User: The target is a bacterial glutaredoxin-like protein of the TM0996/MTH895 family: MEIKVLGTGCNNCKKTKAVVADAIKELGLDVAVTEVQDIPSIMAYGVMSTPAIVIDEKVVSTGRVPAKSQVIQMIRQAS

The starting binder is an antibody Fv: VH: EVTLKESGPALVKPTQTLTLTCTFSGFSATDDHIGVGWIRQPPGKALEWLANIAVKVPNAYNPSLKNRLTISKDTSKNQVVLTMTNMDPVDTATYYCARITMIAGDVWGQGTMVTVSS VL: DIQMTQSPSSLSASVGDRVTITCLASEDIDIFLAWYQQKPGKAPKLLIYAASTLQSGVPSRFSGSGSGTDYTLTISSLQPEDFATYYCQQNYDEYATFGGGTKVEIK

Predicted structure:
């Protein structure tokens, strides 16, 4: 499983990374989170807003900082 | 040569449903990082975003109009369709479609004027 | 949702003047701000995206600056063809919000 956070490093991008890290820790997973920060690479995922979460090359969240419970659900649905 | 052109009725009666079609060329409705958006402008007033459709993300709608709007696409015809229910005289505006990306609306149609009156 | 407050709502200027237009976002939009020019009876034309990047074919007298919540469009030496209405737009979230517009008129 590969998890990415798309965003240019704004405050909401940092919050999203933190929420994703907390969700991984609660699930007991050993998964690294990759940040994608350059606009051309972010656009290549087809997102229209950031921050965004990508799990195994599928966009699962855009345009907001999700709750931890939502991220846990996104990770479980990708499994 | 990217172009977009809006088509639909110039006059709509109150309570009727407006259907607008955006016909575009020079890009594909299947391009992953390009979408189509609808924007309106009442006479003498500011631009108001309505809806976006793109390939890899859910359709997005202006929250104040969400229950009235539906956006869809026909990739075989290079068309995007906006439907707006329960039209009212305050919805009188010029309606634009535009090619959009994450960072801007970079090409706009010429717009079509829709008047809502009895 | 994110509200965009644009000022001034109108201004009068002469050819050759330096013009500055301000756009304030109700929350941090990073750099996801675009500027558009609109002439009467015409569709908006993109001038600047990502706060400061000029769209291809836009004259270098146009510039944008800002980050976070505060953004500025500057026209360094106003030309006759620049008398128009200018709009900012945030592209940070999925709901895309425009400013109220700034009408630039001949003095």
């Amino acid at each position: 499983m590969e998890i990415k956070v798309l965003g240019t490093g704004c405050n909401n991008c940092k919050k999203t990374k933190a929420v994703v890290a907390d969700a991984i820790k609660e699930l007991g997973l050993d998964v690294a989170v990759t940040e994608v920060q350059d606009i051309p690479s972010i656009m290549a995922y087809g997102v229209m807003s950031t921050p965004a979460i990508v799990i195994d090359e599928k966009v699962v969240s855009t345009g907001r900082v999700p709750a931890k419970s939502q991220v846990i659900q996104m990770i479980r649905q990708a499994s | 040569e990217v172009t977009l052109k809006e088509s639909g009725p110039a006059l709509v009666k109150p309570t009727q449903t407006l259907t607008l079609t955006c016909t575009f060329s020079g890009f594909s409705a299947t391009d992953d990082h390009i979408g189509v958006g609808w924007i309106r402008q009442p006479p003498g007033k500011a631009l108001e975003w309505l809806a976006n459709i793109a390939v890899k993300v859910p359709n997005a709608y202006n929250p104040s109009l969400k229950n009235r709007l539906t956006i869809s696409k026909d990739t075989s015809k290079n068309q995007v369709v906006l439907t707006m229910t329960n039209m009212d005289p305050v919805d009188t505006a010029t309606y634009y479609c535009a090619r959009i990306t994450m960072i801007a609306g970079d090409v706009w149609g010429q717009g079509t004027m829709v008047t809502v009156s009895s | 949702d994110i509200q965009m407050t644009q000022s001034p709502s109108s201004l009068s200027a002469s050819v050759g003047d330096r013009v500055t237009i301000t756009c304030l976002a109700s929350e941090d939009i990073d750099i996801f701000l675009a500027w558009y020019q609109q002439k009467p009876g015409k569709a908006p034309k993109l001038l600047i995206y990502a706060a400061s990047t000029l769209q291809s074919g836009v004259p270098s007298r146009f510039s944008g600056s800002g980050s976070g919540t505060d953004y500025t469009l500057t026209i360094s030496s106003l030309q006759p063809e620049d008398f128009a209405t200018y709009y900012c737009q945030q592209n940070y979230d999925e709901y895309a919000t425009f400013g109220g517009g700034t009408k630039v008129e001949i003095k």

How does it sit on the target?

Model: The heavy chain covers a hydrophobic patch: its M102 lies against target I42, M43 and M48, its T101 against M43, and its A54 against M48. Light-chain D30 and Y92 hydrogen-bond to target T8 and N12 respectively, and both touch C10, while light-chain F32 rests on target T8. Numbering is sequential along each chain. All structures and outcomes here are computed, and none comes from an assay.

User: With that as the reference, what does heavy-chain T101V do?

Model: It gives a predicted loss. The threonine in CDR-H3 meets target M43, and the variant cannot be placed reliably. Valine has nearly the same shape but a methyl in place of the hydroxyl, which suggests the hydroxyl matters.

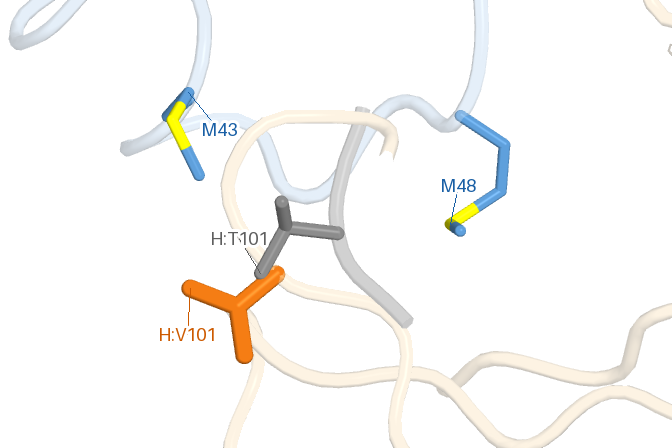
Heavy-chain T101V near target M43 and M48, with the old side chain gray, the new one orange and target residues blue. Here and below, any dashes link polar atoms that lie close in one sampled model; the text follows the consensus of the predictions, so the two can differ.

User: What about heavy-chain G35N with light-chain D30N?

Model: That variant ranks lower. In the reference, heavy-chain G35 grazes target M48 and light-chain D30 bonds to target T8. Asparagine could crowd the first site and removes a charge at the second, but with no dependable pose, neither replacement can be singled out.

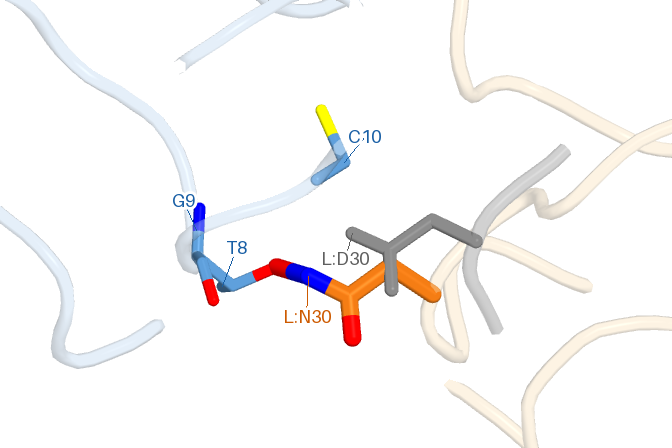
Light-chain D30N beside target T8, G9 and C10.

User: And heavy-chain T101I with light-chain D93R?

Model: Predicted affinity falls. Heavy-chain 101 again loses its hydroxyl beside target M43, while light-chain 93, which skims target S49 and G63, reverses charge. Either could contribute, and the new contacts are too uncertain to read.

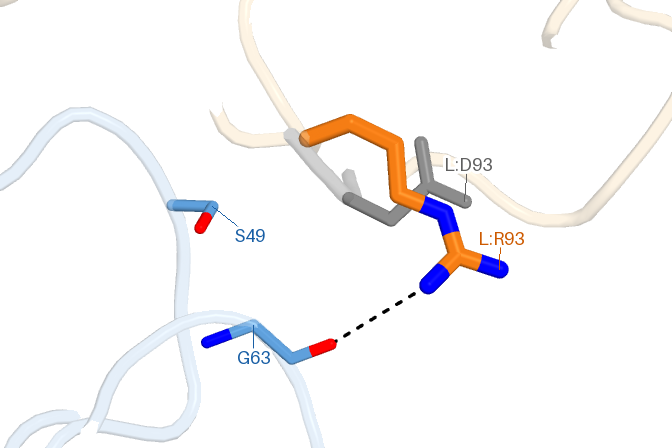
Light-chain D93R near target S49 and G63.

User: How do heavy-chain D32V and I103L fare?

Model: They bring a predicted gain and become the reference. Heavy-chain I103 only brushes target I39 and M43, whereas leucine settles against both, perhaps because it branches farther from the backbone. Valine at heavy-chain 32 removes a charge near target G46 and lightly reaches A44. Elsewhere, light-chain Y92 gains a backbone-to-backbone hydrogen bond with target T50, and heavy-chain T101 eases off target M43. The leucine packing is a plausible cause, though the pair leaves the credit shared.

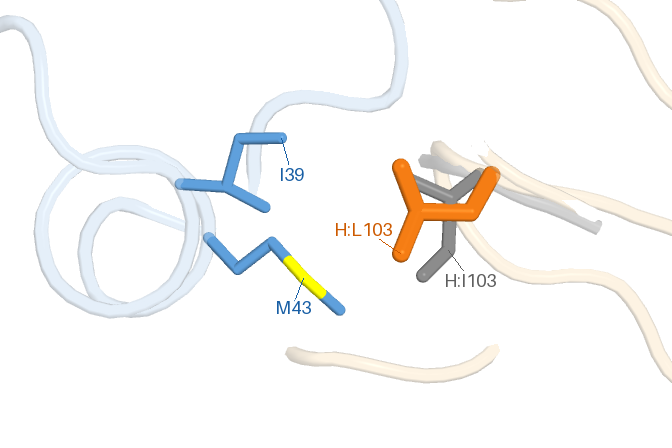
Heavy-chain I103L with target I39 and M43.

User: What happens with heavy-chain I100G?

Model: It is expected to hurt badly. The isoleucine makes only glancing contact with target M48, yet the variant has no trustworthy pose. The side chain may support CDR-H3, where glycine would leave a cavity and a looser backbone.

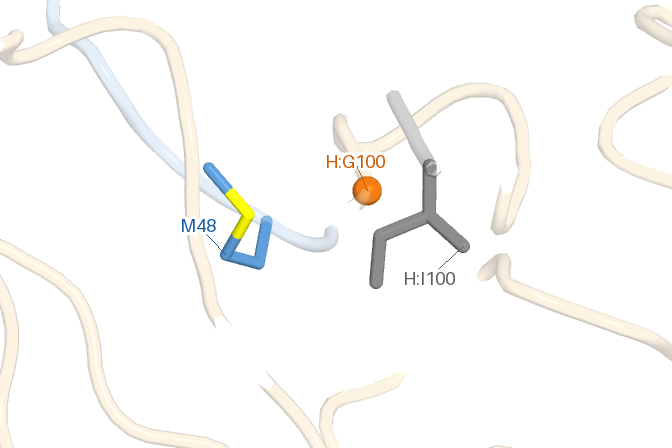
Heavy-chain I100G near target M48.

User: And heavy-chain H33R?

Model: Predicted affinity rises sharply, making this the reference. Histidine lies against target M43, and arginine extends that contact to A44. Heavy-chain T101 also regains its packing with target M43. The gain comes although heavy-chain K56 loses packing with target G46, and light-chain Y92 loses both its packing with target N12 and its backbone bond to T50. Arginine's long side chain may simply cover this helix better, as no salt bridge appears.

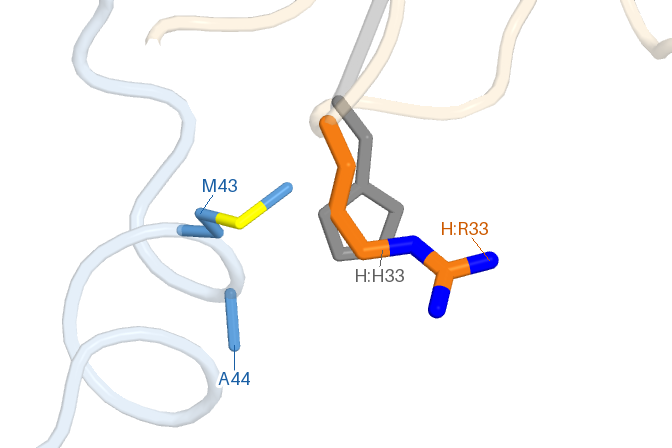
Heavy-chain H33R with target M43 and A44.

User: What about heavy-chain R33K with light-chain D30S?

Model: The pair ranks far lower. It alters both the arginine on target M43 and A44 and the aspartate on target T8 and C10, and no reliable pose results. Lysine keeps the charge without the flat guanidinium group, and serine is shorter than aspartate and neutral. Either difference might be responsible.

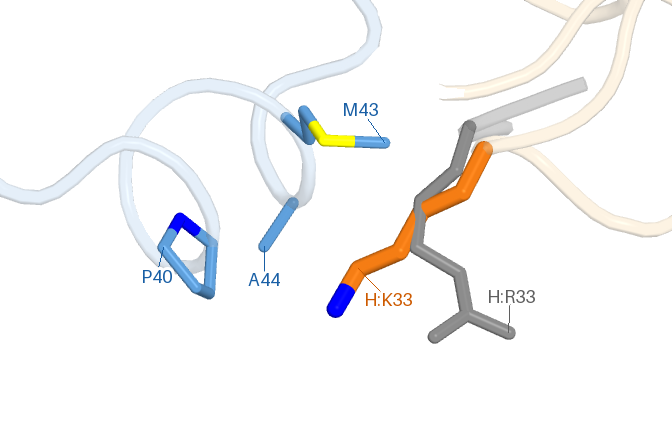
Heavy-chain R33K laid onto the earlier design's pose, with target P40, M43 and A44.

User: How does heavy-chain V32A with light-chain F32G compare?

Model: It gives a large predicted loss. In the reference, the valine rests on target G46 and the phenylalanine on target T8. Both replacements strip away nonpolar surface, including a whole aromatic ring, so lost packing is a likely reason, although the variant's placement is uncertain.

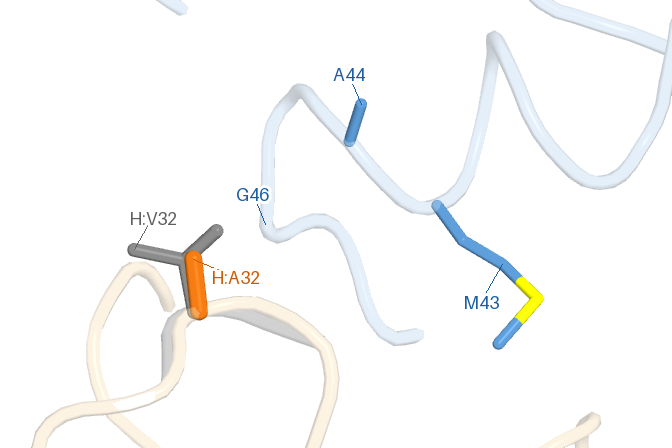
Heavy-chain V32A laid onto the earlier design's pose, with target M43, A44 and G46.

User: And heavy-chain V32Y with light-chain D30N?

Model: Predicted affinity falls steeply. Tyrosine lies on target A44, where valine meets G46. Heavy-chain R33 loses its packing with target M43 and heavy-chain V57 with M48, though heavy-chain M102 picks up target V47. The asparagine keeps aspartate's contacts with target T8 and C10. The bulky ring may disturb its neighbours, but the missing light-chain charge could also matter.

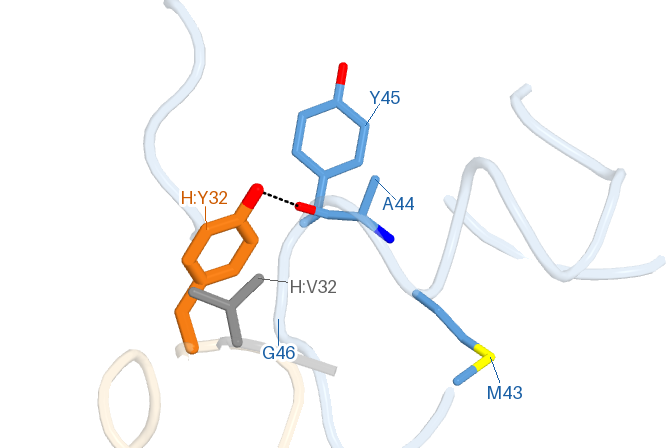
Heavy-chain V32Y with target M43, A44, Y45 and G46.

User: What do heavy-chain V32A and M102L do?

Model: They rank about level with the reference, which stays. Alanine loosens the contact with target G46, while leucine keeps methionine's contacts with target I42, M43 and M48 and adds S49. Heavy-chain K56 gains packing with target G46 and light-chain F32 with target I39, but heavy-chain V57 slips from target M48. The replacements may each be neutral, or they may cancel.

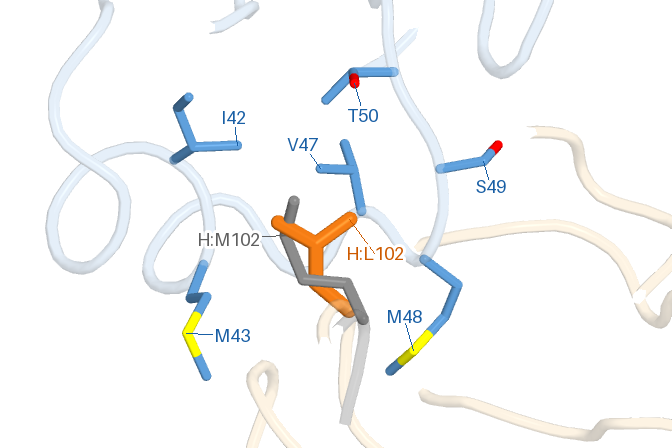
Heavy-chain M102L with target I42, M43, M48 and S49.

User: What about heavy-chain M102L with G105I?

Model: This pair is expected to help, and both carry into the reference. Leucine again adds target S49 to methionine's contacts, and heavy-chain K56 again meets target G46. Heavy-chain 105 has no consistent target contact as either glycine or isoleucine. The isoleucine might steady CDR-H3, but it is not tested alone, and the contacts do not settle why this pair gains.

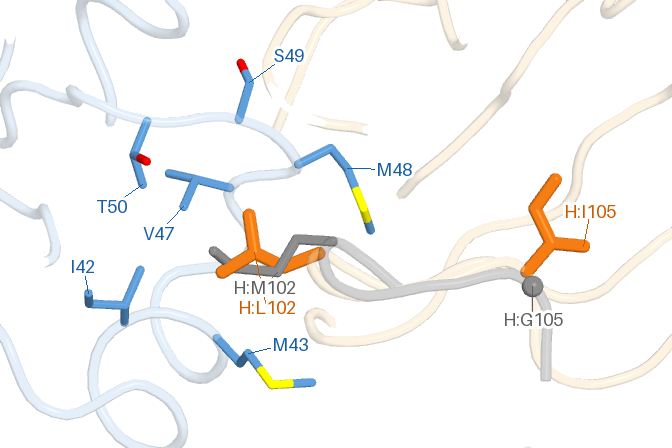
Heavy-chain M102L and G105I with target I42, M43, M48 and S49.

User: And heavy-chain L103I with light-chain Y92K?

Model: Predicted affinity is essentially unchanged, so neither is kept. Isoleucine here lies against target I39 and M43 as leucine does, which cautions against crediting leucine alone earlier. Lysine trades tyrosine's hydrogen bond with target N12 for one to the T50 backbone, possibly an even exchange.

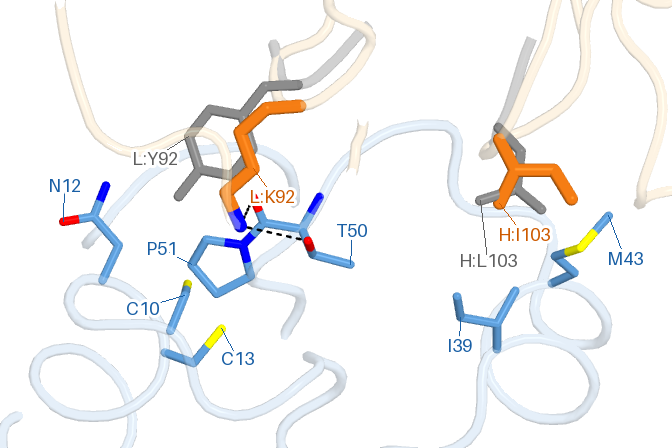
Light-chain Y92K and heavy-chain L103I with target N12, I39, M43 and T50.

User: How about heavy-chain G35W with light-chain Y92S?

Model: That is a predicted loss. Tryptophan presses on target V47 and M48, where glycine hardly reaches M48, and heavy-chain V32 gains target A44. However, heavy-chain A54 and K56 lose their packing with target M48 and G46. Serine gives up the bond to target N12 and only skims S49 and T50. Crowding, the lost bond or both may outweigh the added contacts.

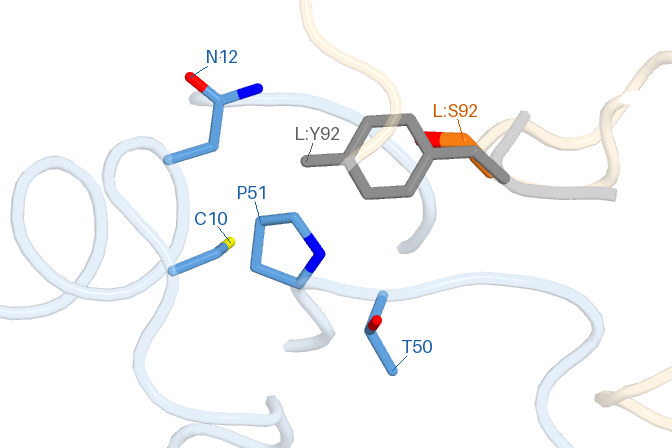
Light-chain Y92S with target C10, N12, T50 and P51.

User: What happens with heavy-chain K56S and V57Y?

Model: The variant ranks much lower. Serine loses lysine's contact with target G46. Valine lightly touches target G46, V47, M48, V59 and T62, and tyrosine retains only G46 and T62. CDR-H2 may depend on a close fit made of individually modest contacts.

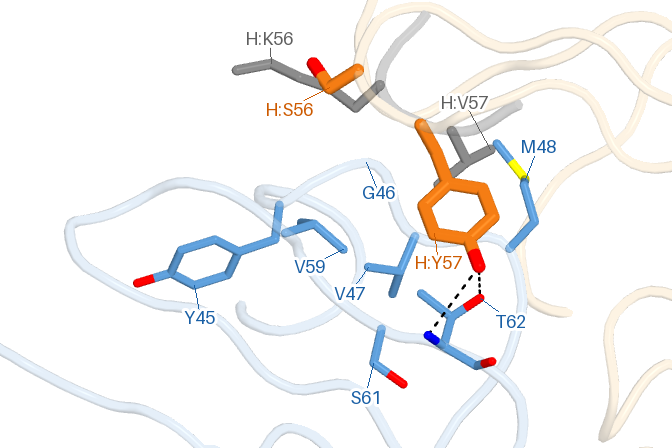
Heavy-chain K56S and V57Y with target G46, V47, M48, V59 and T62.

User: And heavy-chain T101I by itself?

Model: It is expected to hurt greatly. Both side chains just brush target M43 and M48, and light-chain Y92 even gains packing with target N12, so the contacts do not explain it. Since valine also ranks lower here, threonine's hydroxyl may help hold the loop's shape.

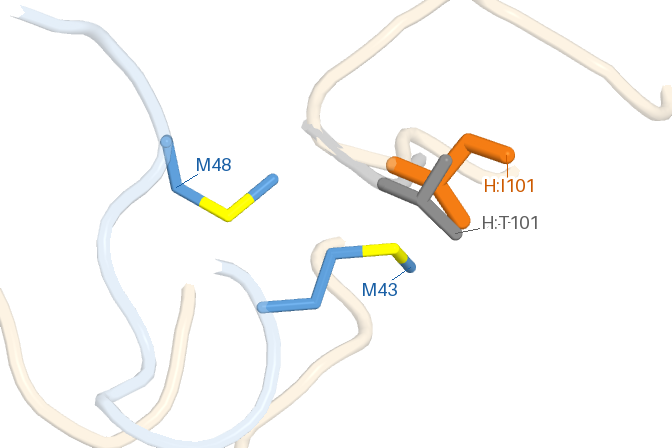
Heavy-chain T101I near target M43 and M48.

User: Which design ranks highest overall?

Model: The one carrying heavy-chain D32V, H33R, M102L, I103L and G105I, with the light chain unchanged. It ranks far above the start, and its interface is confidently predicted: VH: EVTLKESGPALVKPTQTLTLTCTFSGFSATDVRIGVGWIRQPPGKALEWLANIAVKVPNAYNPSLKNRLTISKDTSKNQVVLTMTNMDPVDTATYYCARITLLAIDVWGQGTMVTVSS VL: DIQMTQSPSSLSASVGDRVTITCLASEDIDIFLAWYQQKPGKAPKLLIYAASTLQSGVPSRFSGSGSGTDYTLTISSLQPEDFATYYCQQNYDEYATFGGGTKVEIK

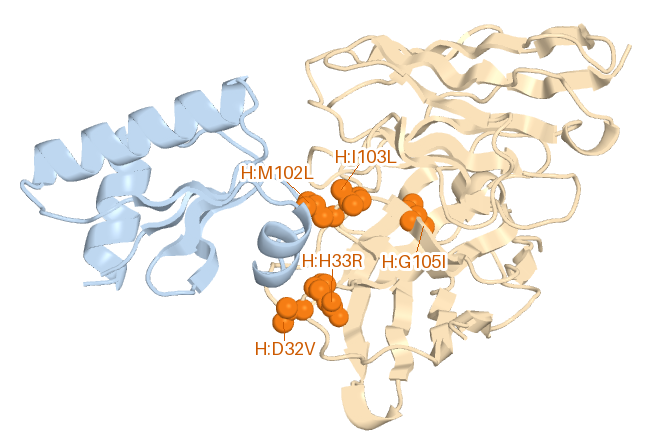
The whole final complex, with the target pale blue, the binder pale orange and side chains that differ from the start as orange spheres.

User: What does this target want from a binder?

Model: The predictions favor nonpolar cover over target I39, I42, M43 and M48, supplied by leucine at heavy-chain 102, leucine or isoleucine at 103, and alanine at 54. Arginine at heavy-chain 33, on target M43, is the clearest single gain. Heavy-chain V32 and K56 rest on target G46. On the light chain, the predictions favor keeping D30 and aromatic F32 by target T8 and a hydrogen-bonding side chain at 92, while E94 forms a modelled salt bridge with target R64.

They disfavor valine or isoleucine in place of heavy-chain T101, and glycine in place of I100, however little those residues touch the target. Large aromatics at heavy-chain 32, 35 or 57 and neutral residues at light-chain 30 also look worth avoiding, though that evidence comes only from paired replacements.